# Fitting a nanobody to a nuclear transport factor 2 family protein

How can a binder cover a surface that mixes charged, polar and greasy side chains? Burying hydrocarbon is generally favorable, but a polar group stripped of water needs a new partner. This site, a helix with neighboring loops and strands on a nuclear transport factor 2 family protein from a Betaproteobacteria bacterium, poses that problem.

Target sequence: MLVALLVVGCSRTDPEKALRAAVAEMESAVKARDNARLMNFLASDFSRSGAGGMTKDEARRTVGAVFLTNPNIYVNATIRELEFTGSEAKVRITVIAGGGSGIIPERAQSWDFNTRWRFEKDKWWIERAEWTELL

Starting nanobody: EVQLVESGGGLVQAGGSLRLSCAASGSGIIYLLMRWYRQAPGKQRELVASIYFGGDTDYVDSVKGRFTISRDNAENTLYLQMNSLKPEDTAVYYCWDYILDGGLHEYWGQGTQVTVSS

Structure prediction before any mutation:
Amino acid sequence: MLVALLVVGCSRTDPEKALRAAVAEMESAVKARDNARLMNFLASDFSRSGAGGMTKDEARRTVGAVFLTNPNIYVNATIRELEFTGSEAKVRITVIAGGGSGIIPERAQSWDFNTRWRFEKDKWWIERAEWTELL
Amino acid sequence: EVQLVESGGGLVQAGGSLRLSCAASGSGIIYLLMRWYRQAPGKQRELVASIYFGGDTDYVDSVKGRFTISRDNAENTLYLQMNSLKPEDTAVYYCWDYILDGGLHEYWGQGTQVTVSS
């Protein structure tokens, strides 16, 4: 009981709980088509590396175009693996998304995201992401 | 399924011009991001130019002022106008499209050879 009160008063959070909350907030931002809220989870030096890769600005523009062209979005993000190393984390996320005219999405598409996060200034930031399309 | 076909490559003397085309097959295509890449023998594939959904463009420094990326949405075609060509522009040129076509997909073309002789 005393230990729980001290933990609450110190502003510290369970890193796993914080990361799961961050993923849930990103999912919520996508559902609301709120690009600014979604981009706030990306570090300023964010990148998808390699040919076909993207900087944060390119990701923002691309996601913005997706939101403009899809008035209704269904999305589900499921954490598959979560690994912490000091102030860094690796999080593998399966994302299923689709769009439609007010009925269940006509077609769903899925991805496997491998994300690398860092803890900085009391917050978890995505610094790197790789993804592959699933059928 | 979208297929990308490049054309317009060839042999040209230094100082000359070429216009590359990349035609997409398919219907209901929304272009989110379109790019040209190039790969010289023994080198890694490098970004040349990008055009965004809103029409803004970016170029690698070595081609700024010489190359122009553009698109024709009615013809589903991406272009690269290459002027003042130099021998170091010799490469296989590839188009890359990030597309919404019933899903969110990226596609590569097969490439077209550009050879600039001195």

Every structure and binding verdict here comes from computation, not experiment. Numbering runs sequentially along each chain, not by an antibody scheme. Each round mutates the incumbent, the best binder so far.

## Glutamine in place of Leu100

How does glutamine in place of Leu100 compare with the incumbent in affinity?

Result: It is predicted to outperform the starting design and becomes the incumbent. In CDR3, leucine only grazes the target's Thr69 and Asn70, whereas glutamine hydrogen-bonds to both. An amide probably suits this polar end of the helix, outweighing contacts lost elsewhere, including binder Asp56's salt bridge to target Arg61.

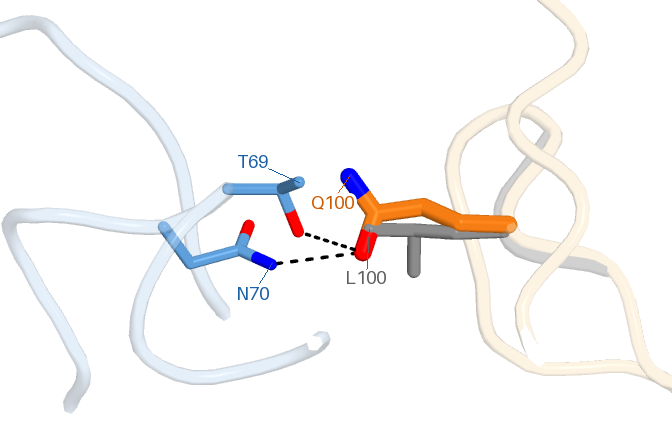
Glutamine (orange) in place of Leu100 (gray), with target Thr69 and Asn70 (blue). Here and below, any dashes link polar atoms that lie close in one sampled model; a bond that most other predictions lack is treated as absent in the text.

## Histidine in place of Arg35, glutamine in place of Gly103

How does histidine in place of Arg35, with glutamine in place of Gly103, stack up?

Result: Far behind the incumbent in predicted binding. Arg35 in CDR1 forms a salt bridge with target Glu58 and hydrogen-bonds to target Gly53's backbone, while Gly103 makes little contact. The variant cannot be placed reliably. Losing arginine's reach and charge is a plausible cause, but neither mutation is tested alone.

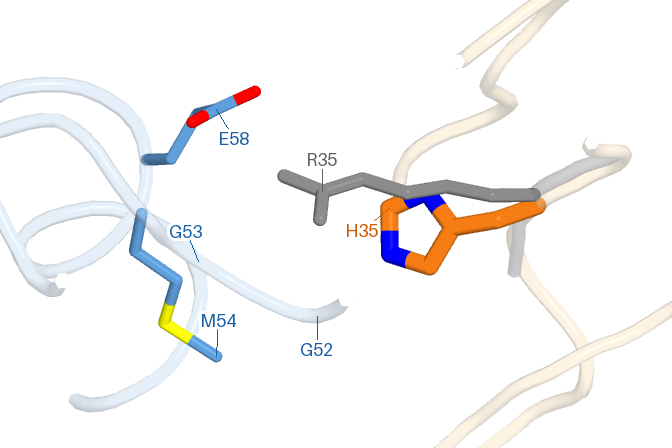
Histidine in place of Arg35, overlaid on the earlier pose, with target Gly53 and Glu58.

## Alanine in place of Asp56

What happens to affinity with alanine in place of Asp56?

Result: Predicted affinity holds steady, and the incumbent stays. This CDR2 aspartate now only brushes target Arg61, as does alanine, so there seems little to lose.

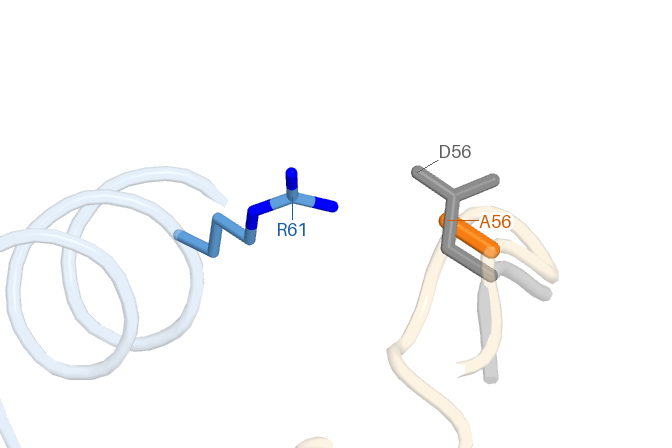
Alanine in place of Asp56, with target Arg61.

## Phenylalanine in place of Tyr52

Is phenylalanine in place of Tyr52 likely to strengthen binding?

Result: Yes, by prediction, and the mutation is kept. Both rings rest against target Glu58 and Arg61. Removing the hydroxyl costs a hydrogen bond to Glu58, but binder Asp56 regains its salt bridge with Arg61. The ring's packing apparently matters more than its hydroxyl.

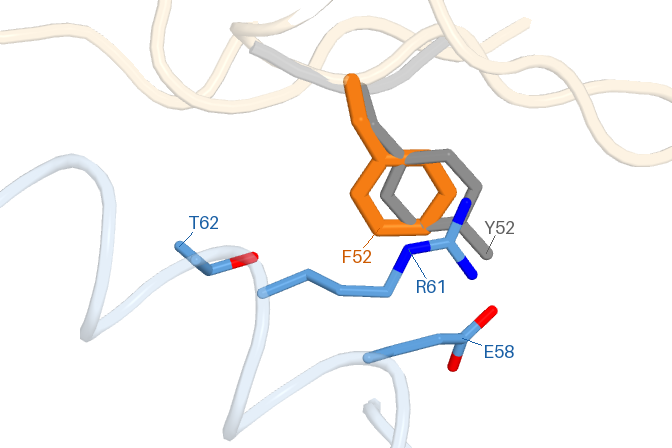
Phenylalanine in place of Tyr52, with target Glu58, Arg61 and Thr62.

## Threonine in place of Leu104

How does threonine in place of Leu104 compare with the incumbent?

Result: It falls short in modelled affinity and is dropped. The backbone hydrogen bond to target Gln109 survives, but leucine's packing against target Val66 and Trp111 disappears. Threonine is probably too short and polar for this hydrophobic patch.

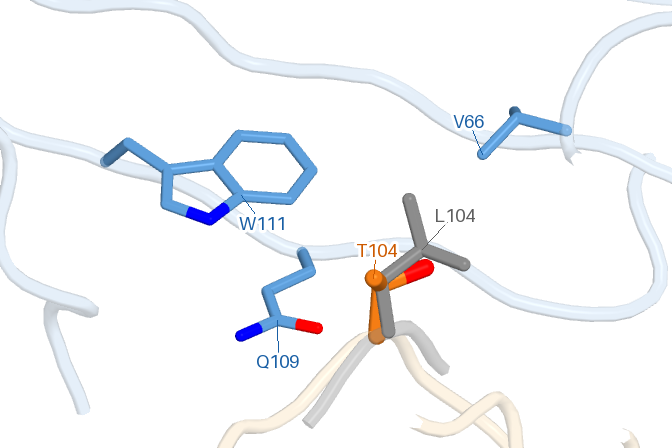
Threonine in place of Leu104, with target Val66, Gln109 and Trp111.

## Isoleucine in place of both Tyr98 and Leu104

Where does isoleucine in place of both Tyr98 and Leu104 stand against the incumbent?

Result: Ahead in predicted binding, and both mutations carry forward. Tyr98 packs against target Met54 and Thr62, which Ile98 hardly reaches. Ile104 keeps the contacts with target Val66 and Gln109 but leaves Trp111. Elsewhere, binder Glu106 gains a hydrogen bond to target Trp131, and binder Leu32 loses target Val66. With so much packing lost, the contacts do not readily explain the gain, and neither mutation can take sole credit.

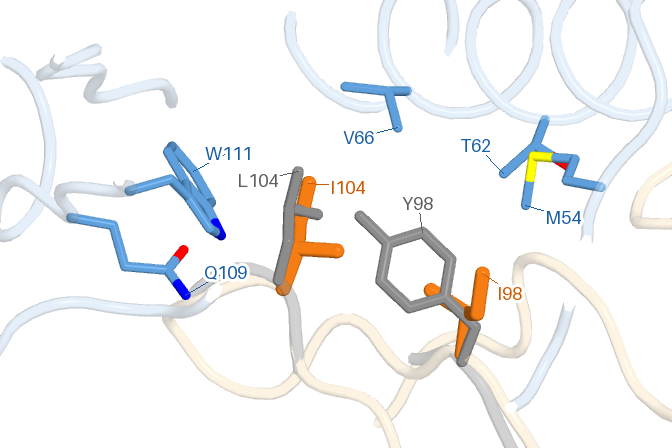
Isoleucine in place of Tyr98 and Leu104, with target Met54, Thr62, Val66, Gln109 and Trp111.

## Leucine in place of Ile29, tyrosine in place of Phe53

What do leucine in place of Ile29 and tyrosine in place of Phe53 do to affinity?

Result: Computed affinity barely moves, and neither is kept. Position 29 makes no lasting contact either way, and both rings at 53 lie against target Ala65 and Thr69. Binder Leu32 regains target Val66 without evident benefit.

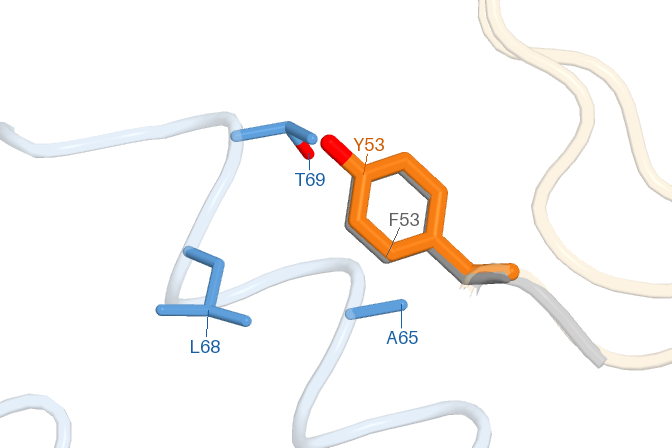
Tyrosine in place of Phe53, with target Ala65, Leu68 and Thr69.

## Arginine in place of His105

Is arginine in place of His105 likely to tighten binding?

Result: No, it is predicted to be neutral, so histidine stays. Arginine turns a glancing contact with target Glu133 into packing and a salt bridge. The cost of dehydrating the charges may cancel their attraction.

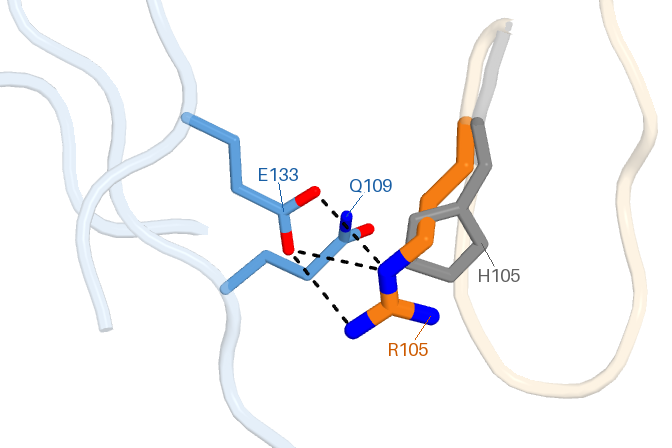
Arginine in place of His105, with target Gln109 and Glu133.

## Leucine in place of Gly54, valine in place of Gly103

How does leucine in place of Gly54, with valine in place of Gly103, compare?

Result: It closely matches the incumbent's predicted affinity and is set aside. The glycines offer little contact, whereas Leu54 skims target Leu68 and Val103 packs against target Gln109. Binder Phe53 and His105 also gain contacts, so the lack of improvement is unexplained.

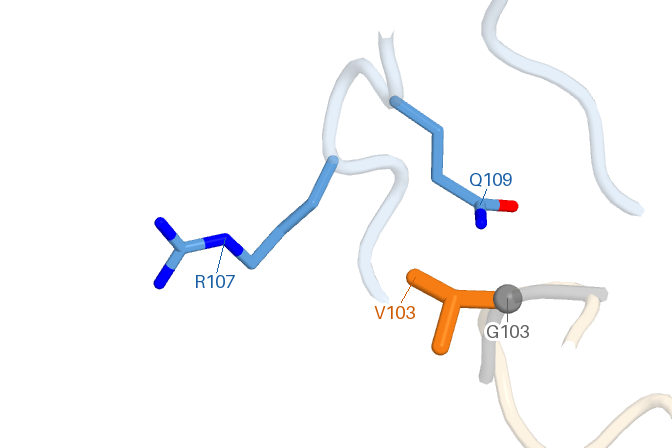
Valine in place of Gly103, with target Arg107 and Gln109.

## Asparagine in place of Ile104

How does asparagine in place of Ile104 stack up against the incumbent?

Result: Far behind in modelled binding. Asparagine keeps the backbone bond to target Gln109 and adds a hydrogen bond to target Asn70, but no longer packs against target Val66. A polar bond seems a poor substitute for hydrophobic contact here.

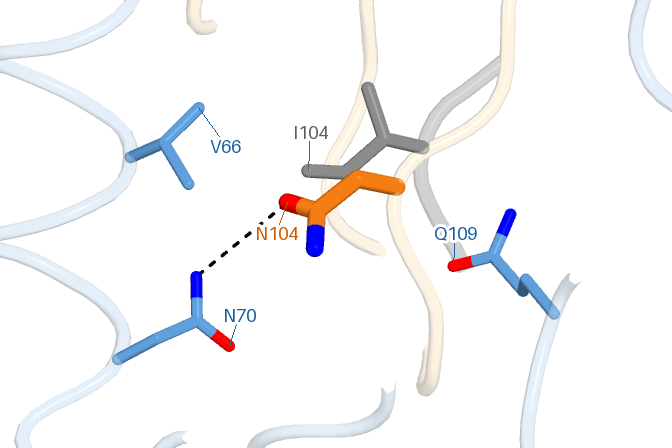
Asparagine in place of Ile104, with target Val66, Asn70 and Gln109.

## Tyrosine in place of Phe53

What happens to affinity with tyrosine in place of Phe53 on its own?

Result: Expected affinity holds steady, and phenylalanine stays. Either ring covers target Ala65 and Thr69, and the hydroxyl finds no target partner. Binder Asp56's salt bridge lapses at no apparent cost.

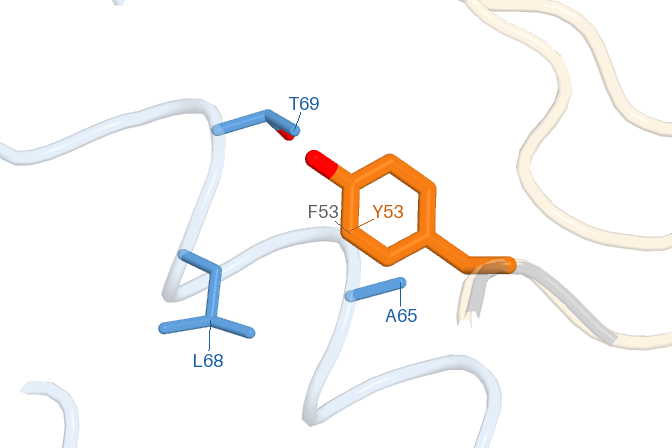
Tyrosine in place of Phe53, with target Ala65, Leu68 and Thr69.

## Arginine in place of Phe52

Is arginine in place of Phe52 likely to strengthen binding?

Result: No, it is predicted to weaken it greatly. Phenylalanine lies against target Glu58 and Arg61, while the variant has no dependable bound arrangement. Arginine could in principle pair with Glu58, but losing the ring and bringing positive charge near Arg61 may matter more.

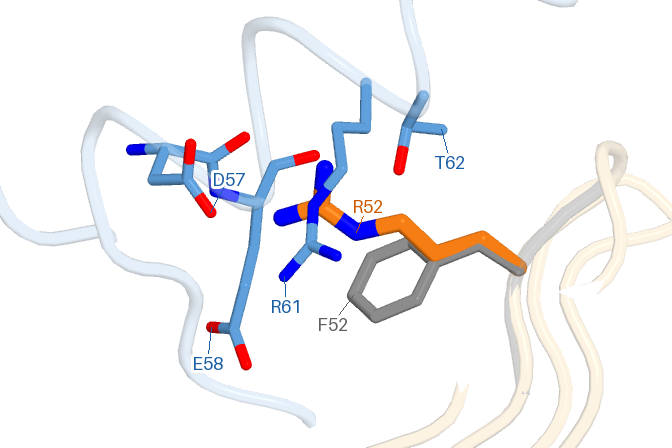
Arginine in place of Phe52, overlaid on the earlier pose, with target Asp57, Glu58, Arg61 and Thr62.

## Serine in place of Met34

How does serine in place of Met34 compare with the incumbent?

Result: Predicted affinity is a close match, and methionine stays. Neither side chain at this CDR1 position steadily touches the target. Binder Glu106 loses its hydrogen bond to target Trp131, suggesting that bond is dispensable.

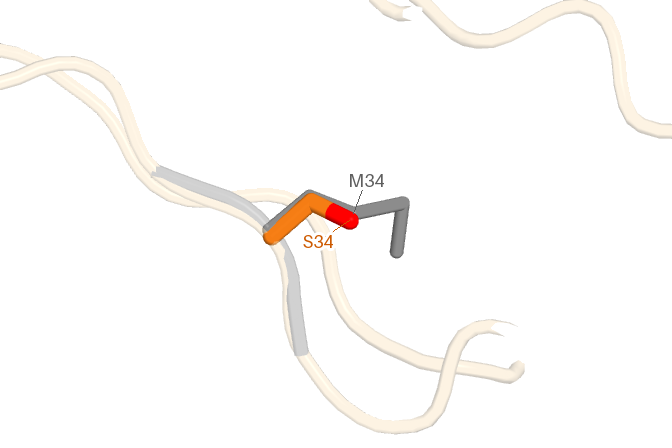
Serine in place of Met34, with no target residue near enough to draw.

## Lysine in place of Gly102

Where does lysine in place of Gly102 stand against the incumbent?

Result: Roughly level in computed binding, so it is not kept. Glycine only skirts the target's Glu106. Lysine brushes that residue and target Arg107 but forms no salt bridge, which may explain why its charge adds nothing.

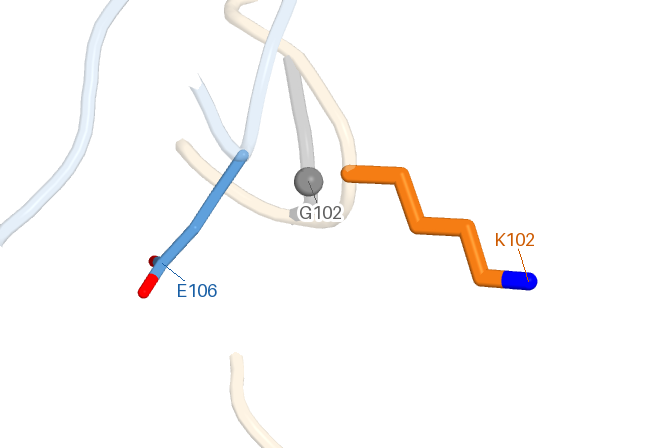
Lysine in place of Gly102, with target Glu106.

## Tyrosine in place of Phe52, leucine in place of Gln100

What happens with tyrosine in place of Phe52 and leucine in place of Gln100?

Result: Predicted affinity falls, and the incumbent stands. Tyrosine recovers its hydrogen bond to target Glu58, while leucine forfeits those to target Thr69 and Asn70. This double reversal agrees with the earlier single mutations, though it cannot apportion the loss.

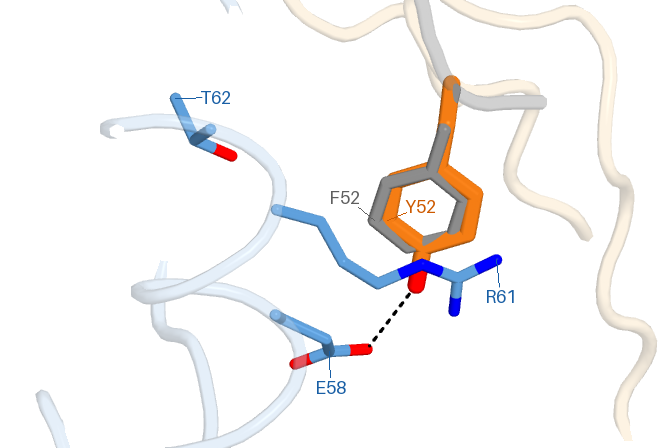
Tyrosine in place of Phe52, with target Glu58, Arg61 and Thr62.

## Tyrosine in place of Ile104

Is tyrosine in place of Ile104 likely to improve binding?

Result: No, it is predicted to weaken it. Tyrosine keeps the contacts with target Val66 and Gln109 and adds a hydrogen bond to target Thr69. However, binder Gln100 loses its bond to target Asn70, and binder Asp56 its salt bridge. The bulky ring may crowd Gln100.

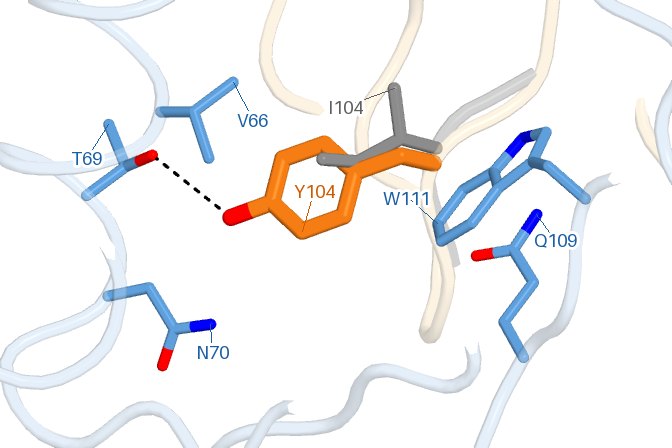
Tyrosine in place of Ile104, with target Val66, Thr69, Asn70, Gln109 and Trp111.

## What this target wants

The best design carries phenylalanine in place of Tyr52, glutamine in place of Leu100, and isoleucine in place of both Tyr98 and Leu104. Its predicted binding is far better than the starting design's, with a confidently modelled interface.

Final sequence: EVQLVESGGGLVQAGGSLRLSCAASGSGIIYLLMRWYRQAPGKQRELVASIFFGGDTDYVDSVKGRFTISRDNAENTLYLQMNSLKPEDTAVYYCWDIIQDGGIHEYWGQGTQVTVSS

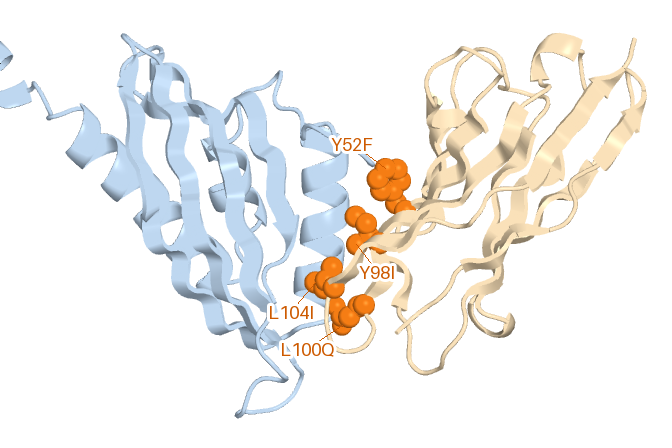
The final complex, with the target pale blue, the binder pale orange and mutated side chains as orange spheres.

The predictions favor phenylalanine at binder position 52 against target Glu58 and Arg61, glutamine at 100 bonding to target Thr69 and Asn70, and isoleucine or leucine at 104 against target Val66. Position 53 accepts phenylalanine or tyrosine, and isoleucine at 98 is supported only alongside Ile104. Around these, binder Arg35 and Glu106 pair with target Glu58 and Arg48, while binder Trp96 and Trp108 cover target Gly52 and Ala51, though none is tested alone.

The predictions disfavor arginine at 52, threonine, asparagine or tyrosine at 104, and histidine at 35 combined with glutamine at 103. Extra positive charge at 102 or 105 brings no predicted gain. Matching each side chain to its patch appears to count for more than adding contacts.